A minibinder against a Rhodococcus acetyltransferase domain protein

The target is an acetyltransferase domain protein from Rhodococcus.

Target sequence: MLELRRTDGSDPEFRALAAALDGDLHSRYGNDQDAYTGFNELAADAVVVVAYEEGIAVGCGAFRPHDEHRVELKRMYVADTHRGRGIARAVLGALEEWARRAGFAGAVLETGVLQTEAMALYRRSGYEEVENFGPYIGMPLSVCFAKVL

Starting binder sequence: GIDIDSPDLDQNDIAELLRQWGKSDQKSPEGIAFMRRIFNRFFDLVDAGKVSDETKALFREYYLAYLKAVKEEAEEARRNNQ

Backbone model:
Amino acid sequence: MLELRRTDGSDPEFRALAAALDGDLHSRYGNDQDAYTGFNELAADAVVVVAYEEGIAVGCGAFRPHDEHRVELKRMYVADTHRGRGIARAVLGALEEWARRAGFAGAVLETGVLQTEAMALYRRSGYEEVENFGPYIGMPLSVCFAKVL
Amino acid sequence: GIDIDSPDLDQNDIAELLRQWGKSDQKSPEGIAFMRRIFNRFFDLVDAGKVSDETKALFREYYLAYLKAVKEEAEEARRNNQ
Repeated sequence: MLELRRTDGSDPEFRALAAALDGDLHSRYGNDQDAYTGFNELAADAVVVVAYEEGIAVGCGAFRPHDEHRVELKRMYVADTHRGRGIARAVLGALEEWARRAGFAGAVLETGVLQTEAMALYRRSGYEEVENFGPYIGMPLSVCFAKVL
Repeated sequence: GIDIDSPDLDQNDIAELLRQWGKSDQKSPEGIAFMRRIFNRFFDLVDAGKVSDETKALFREYYLAYLKAVKEEAEEARRNNQ
């Protein structure tokens, strides 16, 4: 039975999953020197969803405001052992619902071009590829998506 | 003061707590803990259908302003360390 819990960036289960995500990204991109910056940014993720299956935290995601009307989705991750079970879709749906209920009208996100599973999820979930925004402008390894909520 | 854990907490209390947090040292451990408690109670009230569009807009305004301040402070620190 899958349980989704709203929490924040201080949650130790979220931080463990975020660290696992960072490890996957380092494997794919070979970047060895920027890990510490990511930990300080987790404190700003005040709206976090963690997915539990049989009491074990197996997936997460977060949002923060992008502008007055849209959230940016961040830290989407599912443990390898639990992929292919709809967990990421459930986490995404919960984040979208919380954003909508807080009055946000849209969601944006960035993912890496090597994150083919994430890109497929977003497309199936109604996101459309858009021009890169913010810090991702001019970054060829980044792909940005948007959805009206 | 406002008892953030009160079952009688309402959206006007949330608005006042957001204002207090906006005037606090928001990036301190205490400010971050306060933010999290306020946000959790805000979403409790949203779930209960007890938050107006005006109070939702206030929530979004304070959260966005906080993130902008965090980003600006980080940029300032980098410049001053050169």

All structures and binding effects described here are predicted by computation, and none has been measured in a laboratory.

The first mutant takes the starting binder as its parent and carries F43Y in helix 2, where Phe43 rests against the target's Arg6, Val47, Trp98 and Ala102. It is predicted to bind far worse, and Phe43 stays. No reliable pose emerges, but this largely nonpolar pocket may have neither room nor a partner for an added hydroxyl.

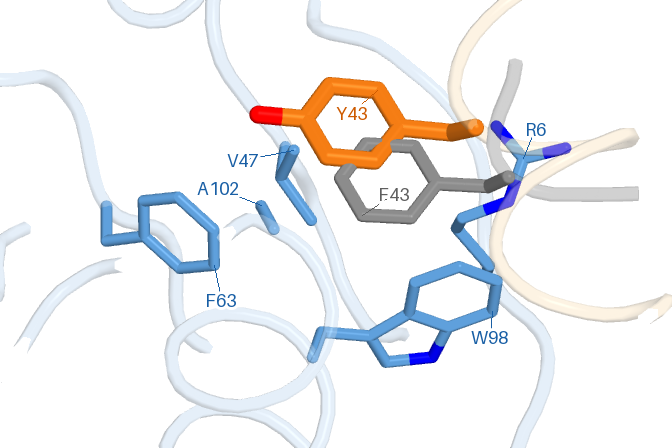
F43Y, with the old side chain in gray, the new one in orange, and target residues Arg6, Val47, Phe63, Trp98 and Ala102 in blue. These views use one predicted model apiece and draw its polar contacts as dashes; some don't hold up in repeat predictions, and the text doesn't count them.

E73A shortens a glutamate in the binder's helix 3 that has no lasting contact with the target. Predicted binding improves, and this mutant becomes the parent. Ala73 makes no steady contact either. Elsewhere, binder Val46 and Asp47 gain backbone hydrogen bonds to target Arg101 while some packing is lost, so any benefit is probably indirect.

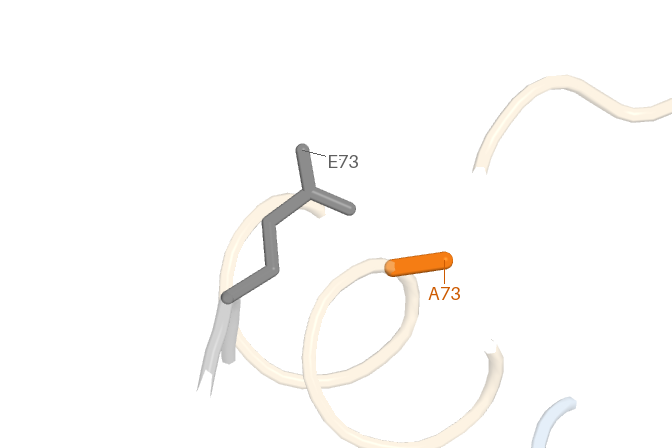
E73A, with the old binder laid onto the new pose and no target residue near enough to draw.

Binder Lys56, in helix 3, hydrogen-bonds to the backbone of target Arg101 and touches Ala102. The K56Y mutant is predicted to bind far worse and is set aside. Its placement is uncertain, but a bulky ring is probably a poor stand-in for a slender, flexible donor reaching toward the backbone.

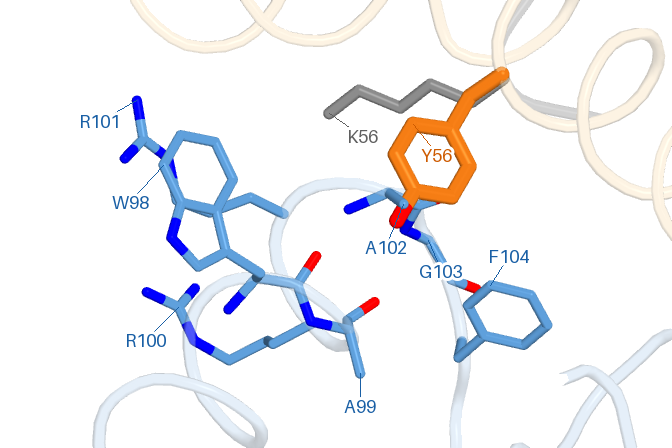
K56Y laid onto the parent's pose, beside target residues Trp98 through Phe104.

N40H replaces a helix 2 asparagine that hydrogen-bonds to target Asp8. Binding is predicted to be much worse, so the parent stands. His40 keeps that bond and leans on Asp8, while binder Arg36 and Asp47 lose their packing against target Ser10 and Trp98, respectively. The ring may disturb its neighbors, though these shifts hardly explain so large a loss.

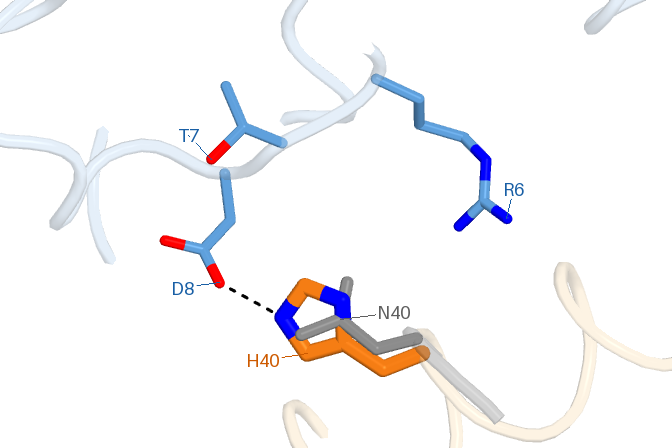
N40H beside target Arg6, Thr7 and Asp8.

N40F exchanges the same asparagine, the partner of target Asp8, for phenylalanine. This mutant is also predicted to bind far worse and is dropped. It has no dependable pose. Phenylalanine cannot supply the hydrogen bond, but histidine could and still fared badly, so a poorly accommodated ring is the likelier common cause.

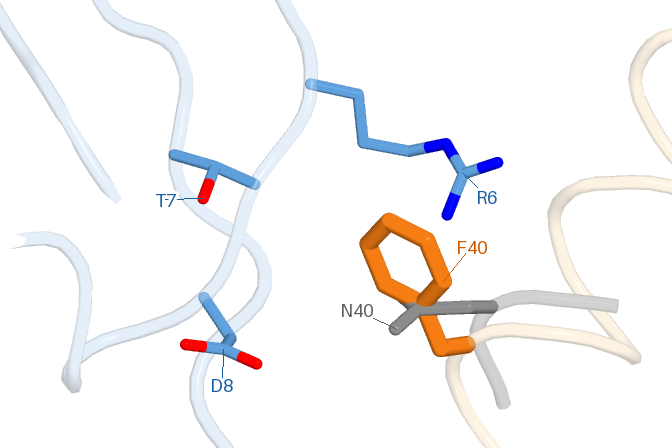
N40F beside target Arg6, Thr7 and Asp8.

In helix 3, L67S replaces a leucine that lies against target Arg64 and Pro65. The mutant is predicted to bind far better and becomes the parent, now E73A/L67S. Ser67 still touches Pro65 and also meets target Asp45, forming a hydrogen bond with it, while binder Tyr63 gains a bond to the Asp45 backbone. A small polar side chain appears to let the helix settle against this acidic loop.

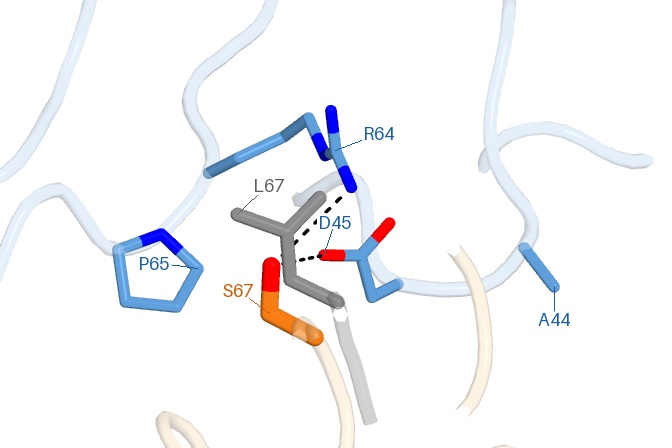
L67S among target Ala44, Asp45, Arg64 and Pro65.

Binder Arg60, in helix 3, hydrogen-bonds to the backbone of target Glu68, Ala102 and Gly103 and rests on Gly103 and Phe104. With R60Y, predicted binding is far worse, and the arginine is retained. The mutant cannot be placed with confidence. A tyrosine hydroxyl presumably cannot bridge backbone carbonyls as a guanidinium group does.

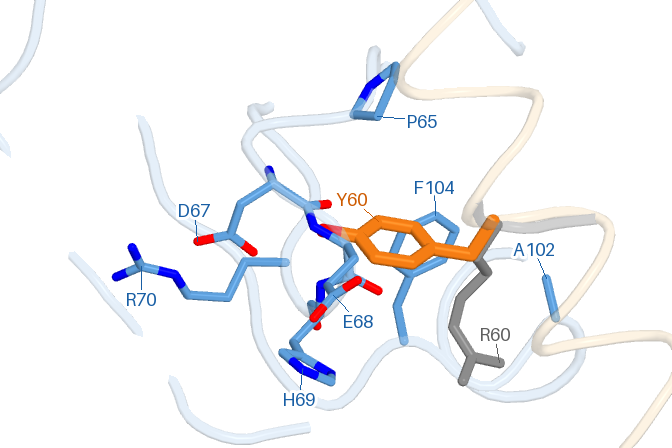
R60Y laid onto the parent's pose, near target residues including Glu68, Ala102 and Phe104.

F42W enlarges a helix 2 ring that touches target Ala102. The mutant is predicted to bind worse and is not kept. Trp42 has no steady contact with the target, which suggests that the larger indole cannot take up the position of the phenyl ring.

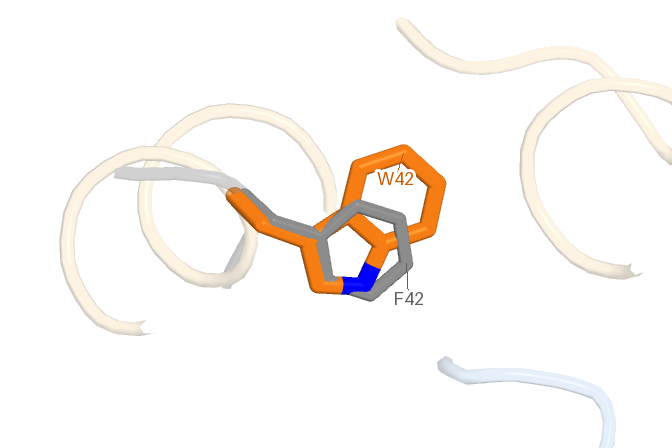
F42W, with the old binder laid onto the new pose and no target residue near enough to draw.

Y63F removes the hydroxyl from a helix 3 tyrosine that bonds to the backbone of target Asp45 and contacts the target's Asp45, Phe63, Pro65 and Phe104. Predicted binding is about the same, and the tyrosine stays. The new ring leaves Asp45, keeps the other contacts and adds target Arg64, so aromatic packing seems to matter more than the hydroxyl.

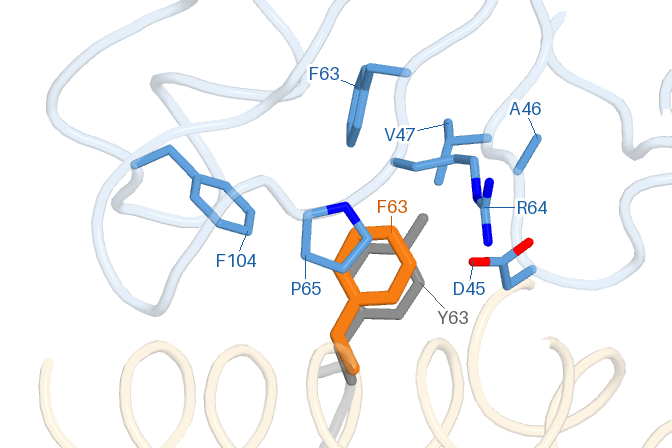
Y63F among target residues including Asp45, Phe63, Arg64, Pro65 and Phe104.

Next along the binder's helix, Leu64 lies against target Pro65, Asp67 and Glu68. L64I leaves predicted binding essentially unchanged and is not adopted. Isoleucine touches the same residues, so this surface appears indifferent to where the side chain branches.

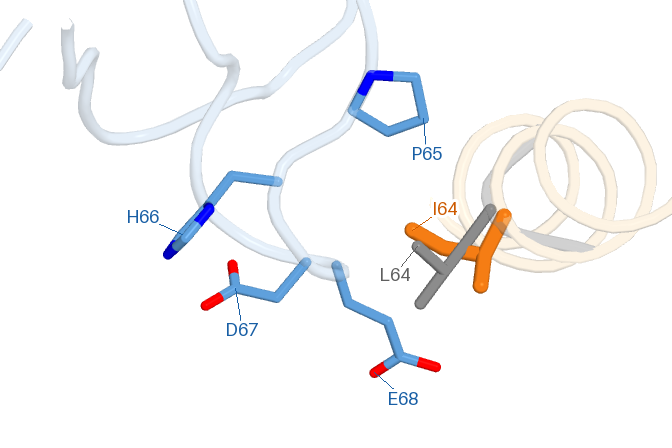
L64I beside target Pro65, His66, Asp67 and Glu68.

V46L lengthens a helix 2 side chain in contact with target Arg101. The mutant is predicted to bind about as well as the parent, which is kept. Leu46 also reaches target Trp98 and Ala102, but binder Phe42 and Phe43 lose touch with Ala102. The gain and the loss may simply cancel.

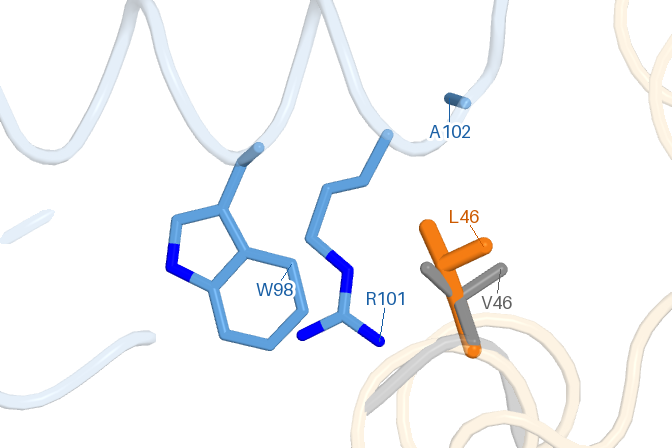
V46L beside target Trp98, Arg101 and Ala102.

F39K puts lysine in place of a helix 2 phenylalanine that covers target Asp45, Ala46 and Val47. This mutant is predicted to bind better, making E73A/L67S/F39K the parent. Lys39 lies along Asp45 and hydrogen-bonds to the Ala46 backbone. Among other shifts, binder Asp47 gains a salt bridge to target Arg6 and a hydrogen bond to Trp98, while binder Asn40 loses a bond to Arg6. A flexible, positively charged donor probably suits the acidic loop better than a nonpolar ring does.

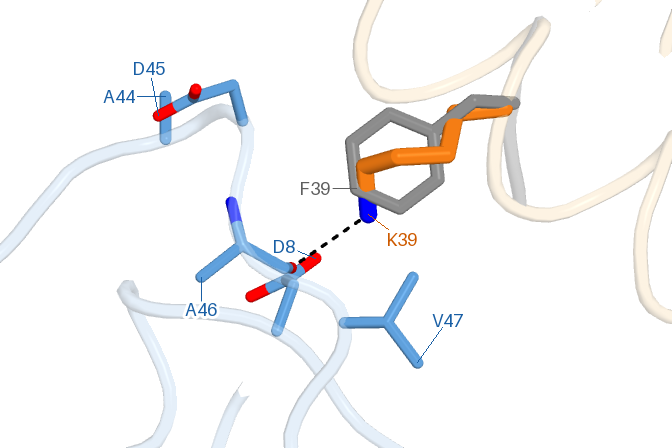
F39K near target Asp8, Ala44, Asp45, Ala46 and Val47.

N40Q adds a methylene to the binder asparagine that bonds to target Asp8. The binding prediction hardly moves, and Asn40 remains. Gln40 only grazes target Arg6 and Asp8. The hydrogen bond thus appears dispensable, supporting the idea that ring shape is the trouble with histidine and phenylalanine here.

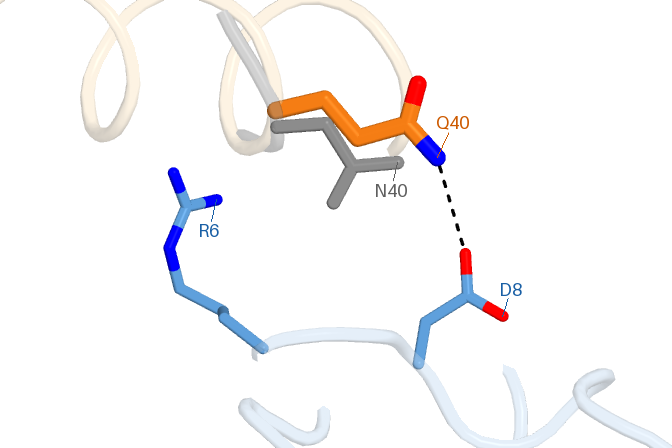
N40Q beside target Arg6 and Asp8.

Binder Glu61, in helix 3, sits near the like charge of target Glu68. E61Y makes no appreciable difference to predicted binding and is left out. Tyr61 just brushes Glu68, so the repulsion it removes was probably weak, and the ring finds little to rest on.

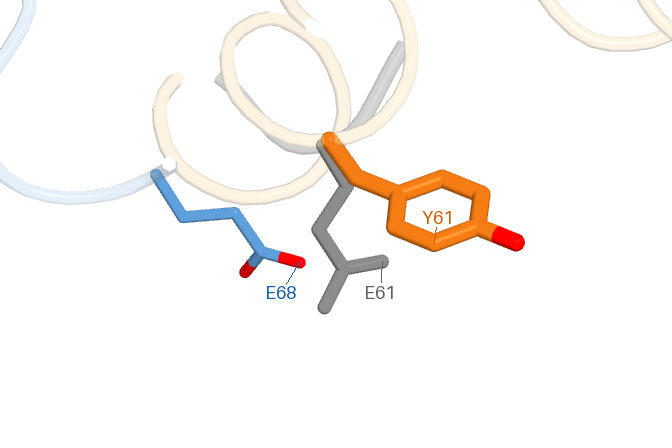
E61Y beside target Glu68.

Y66R replaces a helix 3 tyrosine that lies over target Ala44 and Asp45. Far worse binding is predicted, and the parent is unchanged. Arg66 forms a salt bridge with Asp45, but the Ala44 contact disappears, as does the hydrogen bond from binder Ser67 to Asp45. The arginine may compete with the serine for that carboxylate while failing to replace the ring's packing.

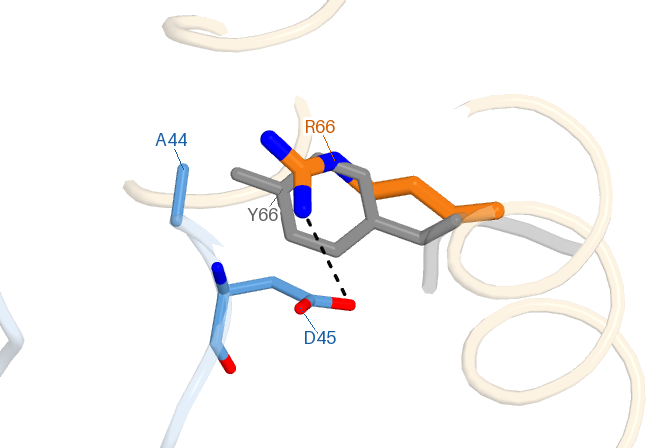
Y66R beside target Ala44 and Asp45.

Further along helix 3, binder Lys71 touches target Arg64 despite their shared positive charge. The K71R mutant is predicted to bind much like the parent and is not carried forward. Arg71 preserves both the contact and the charge, which probably accounts for the similar result.

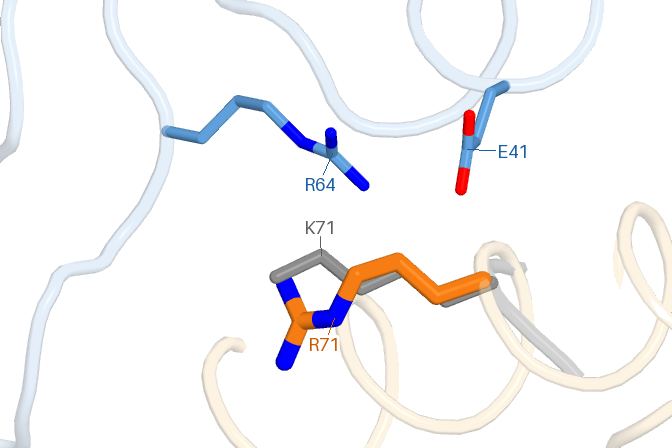
K71R near target Glu41 and Arg64.

R60W places tryptophan where the binder's arginine bonds to the backbone of target Glu68, Ala102 and Gly103. Predicted binding falls sharply, so Arg60 stays. Trp60 keeps the bond to Ala102 and the contact with target Phe104 but loses Glu68 and Gly103. Together with R60Y, this suggests that aromatic bulk cannot replace arginine's spread of hydrogen-bond donors.

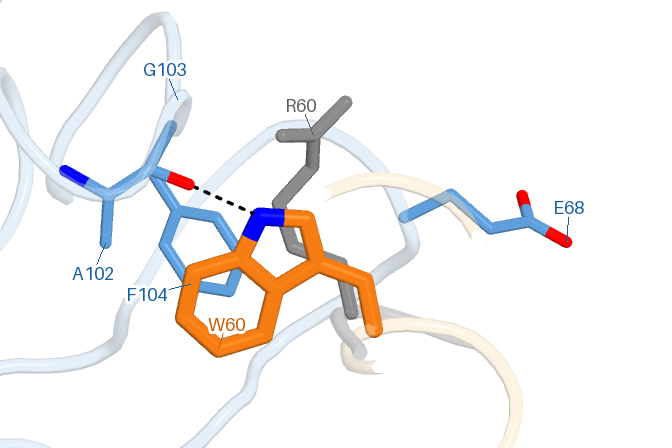
R60W among target Glu68, Ala102, Gly103 and Phe104.

In helix 2, R36H replaces an arginine that lies against target Asp8 and forms a salt bridge with it. Predicted binding holds level, and the parent keeps Arg36. His36 hydrogen-bonds to Asp8 and to the backbone of target Ala44, while binder Asn40 loses its bond to Asp8. The new bonds may offset what is lost.

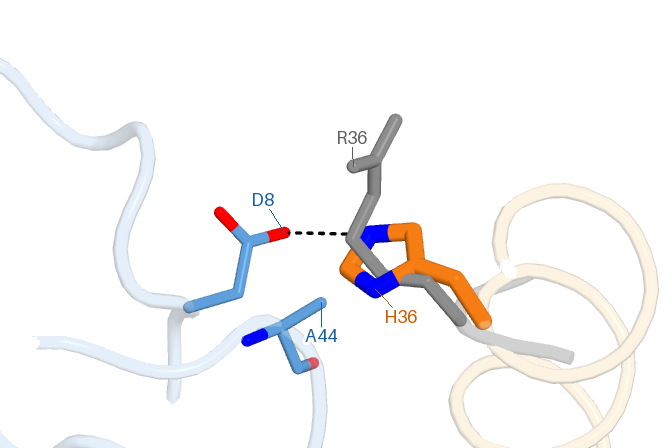
R36H near target Asp8 and Ala44.

Y63F is now made in the parent that carries Lys39, where binder Tyr63 still bonds to the backbone of target Asp45 and contacts the target's Asp45, Phe63, Pro65 and Phe104. Again the mutant is predicted to bind about equally well, and Tyr63 is retained. Phenylalanine keeps all of that packing without the hydrogen bond, which again points to the ring as the useful part.

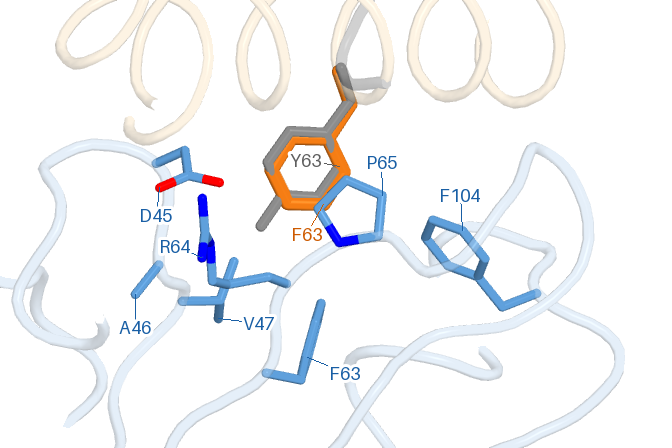
Y63F in the Lys39 parent, among target residues including Asp45, Phe63, Pro65 and Phe104.

The best design of the series is F39K/L67S/E73A, which is predicted to bind far better than the starting binder.

Final binder sequence: GIDIDSPDLDQNDIAELLRQWGKSDQKSPEGIAFMRRIKNRFFDLVDAGKVSDETKALFREYYLAYSKAVKEAAEEARRNNQ

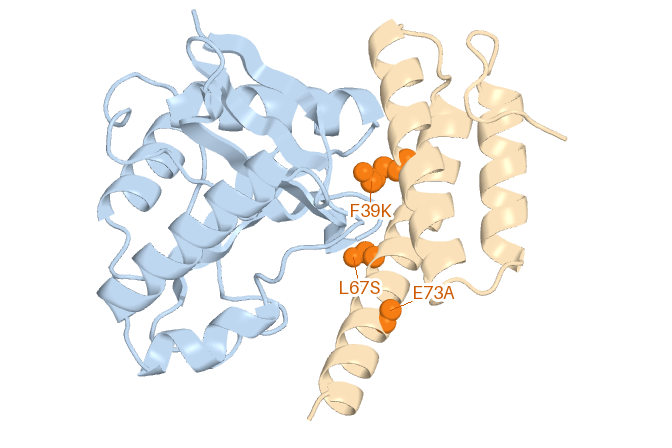
The whole final complex, with the target in pale blue, the binder in pale orange and the side chains changed by F39K/L67S/E73A as orange spheres.

The predictions favor a binder that sets Phe43 into the target pocket formed by Arg6, Val47, Phe63, Trp98 and Ala102, with the binder's Phe42 alongside. They favor long, positively charged donors, Lys56 and Arg60, against the target backbone from Arg101 to Gly103. Around the target's Asp45 loop, the preferred binder residues are a flexible lysine at 39, a small polar serine at 67 and a tyrosine at 66, with either tyrosine or phenylalanine at 63. Away from the interface, alanine is favored over glutamate at binder position 73, for reasons the contacts leave unclear.

Binder positions 36, 46, 61, 64 and 71 tolerate the substitutions tried without predicted gain, and position 40 accepts either amide. The predictions argue against rings at binder positions 40, 56 and 60, a hydroxyl on Phe43, a larger ring at 42, and trading Tyr66 for arginine, even though that trade adds a salt bridge.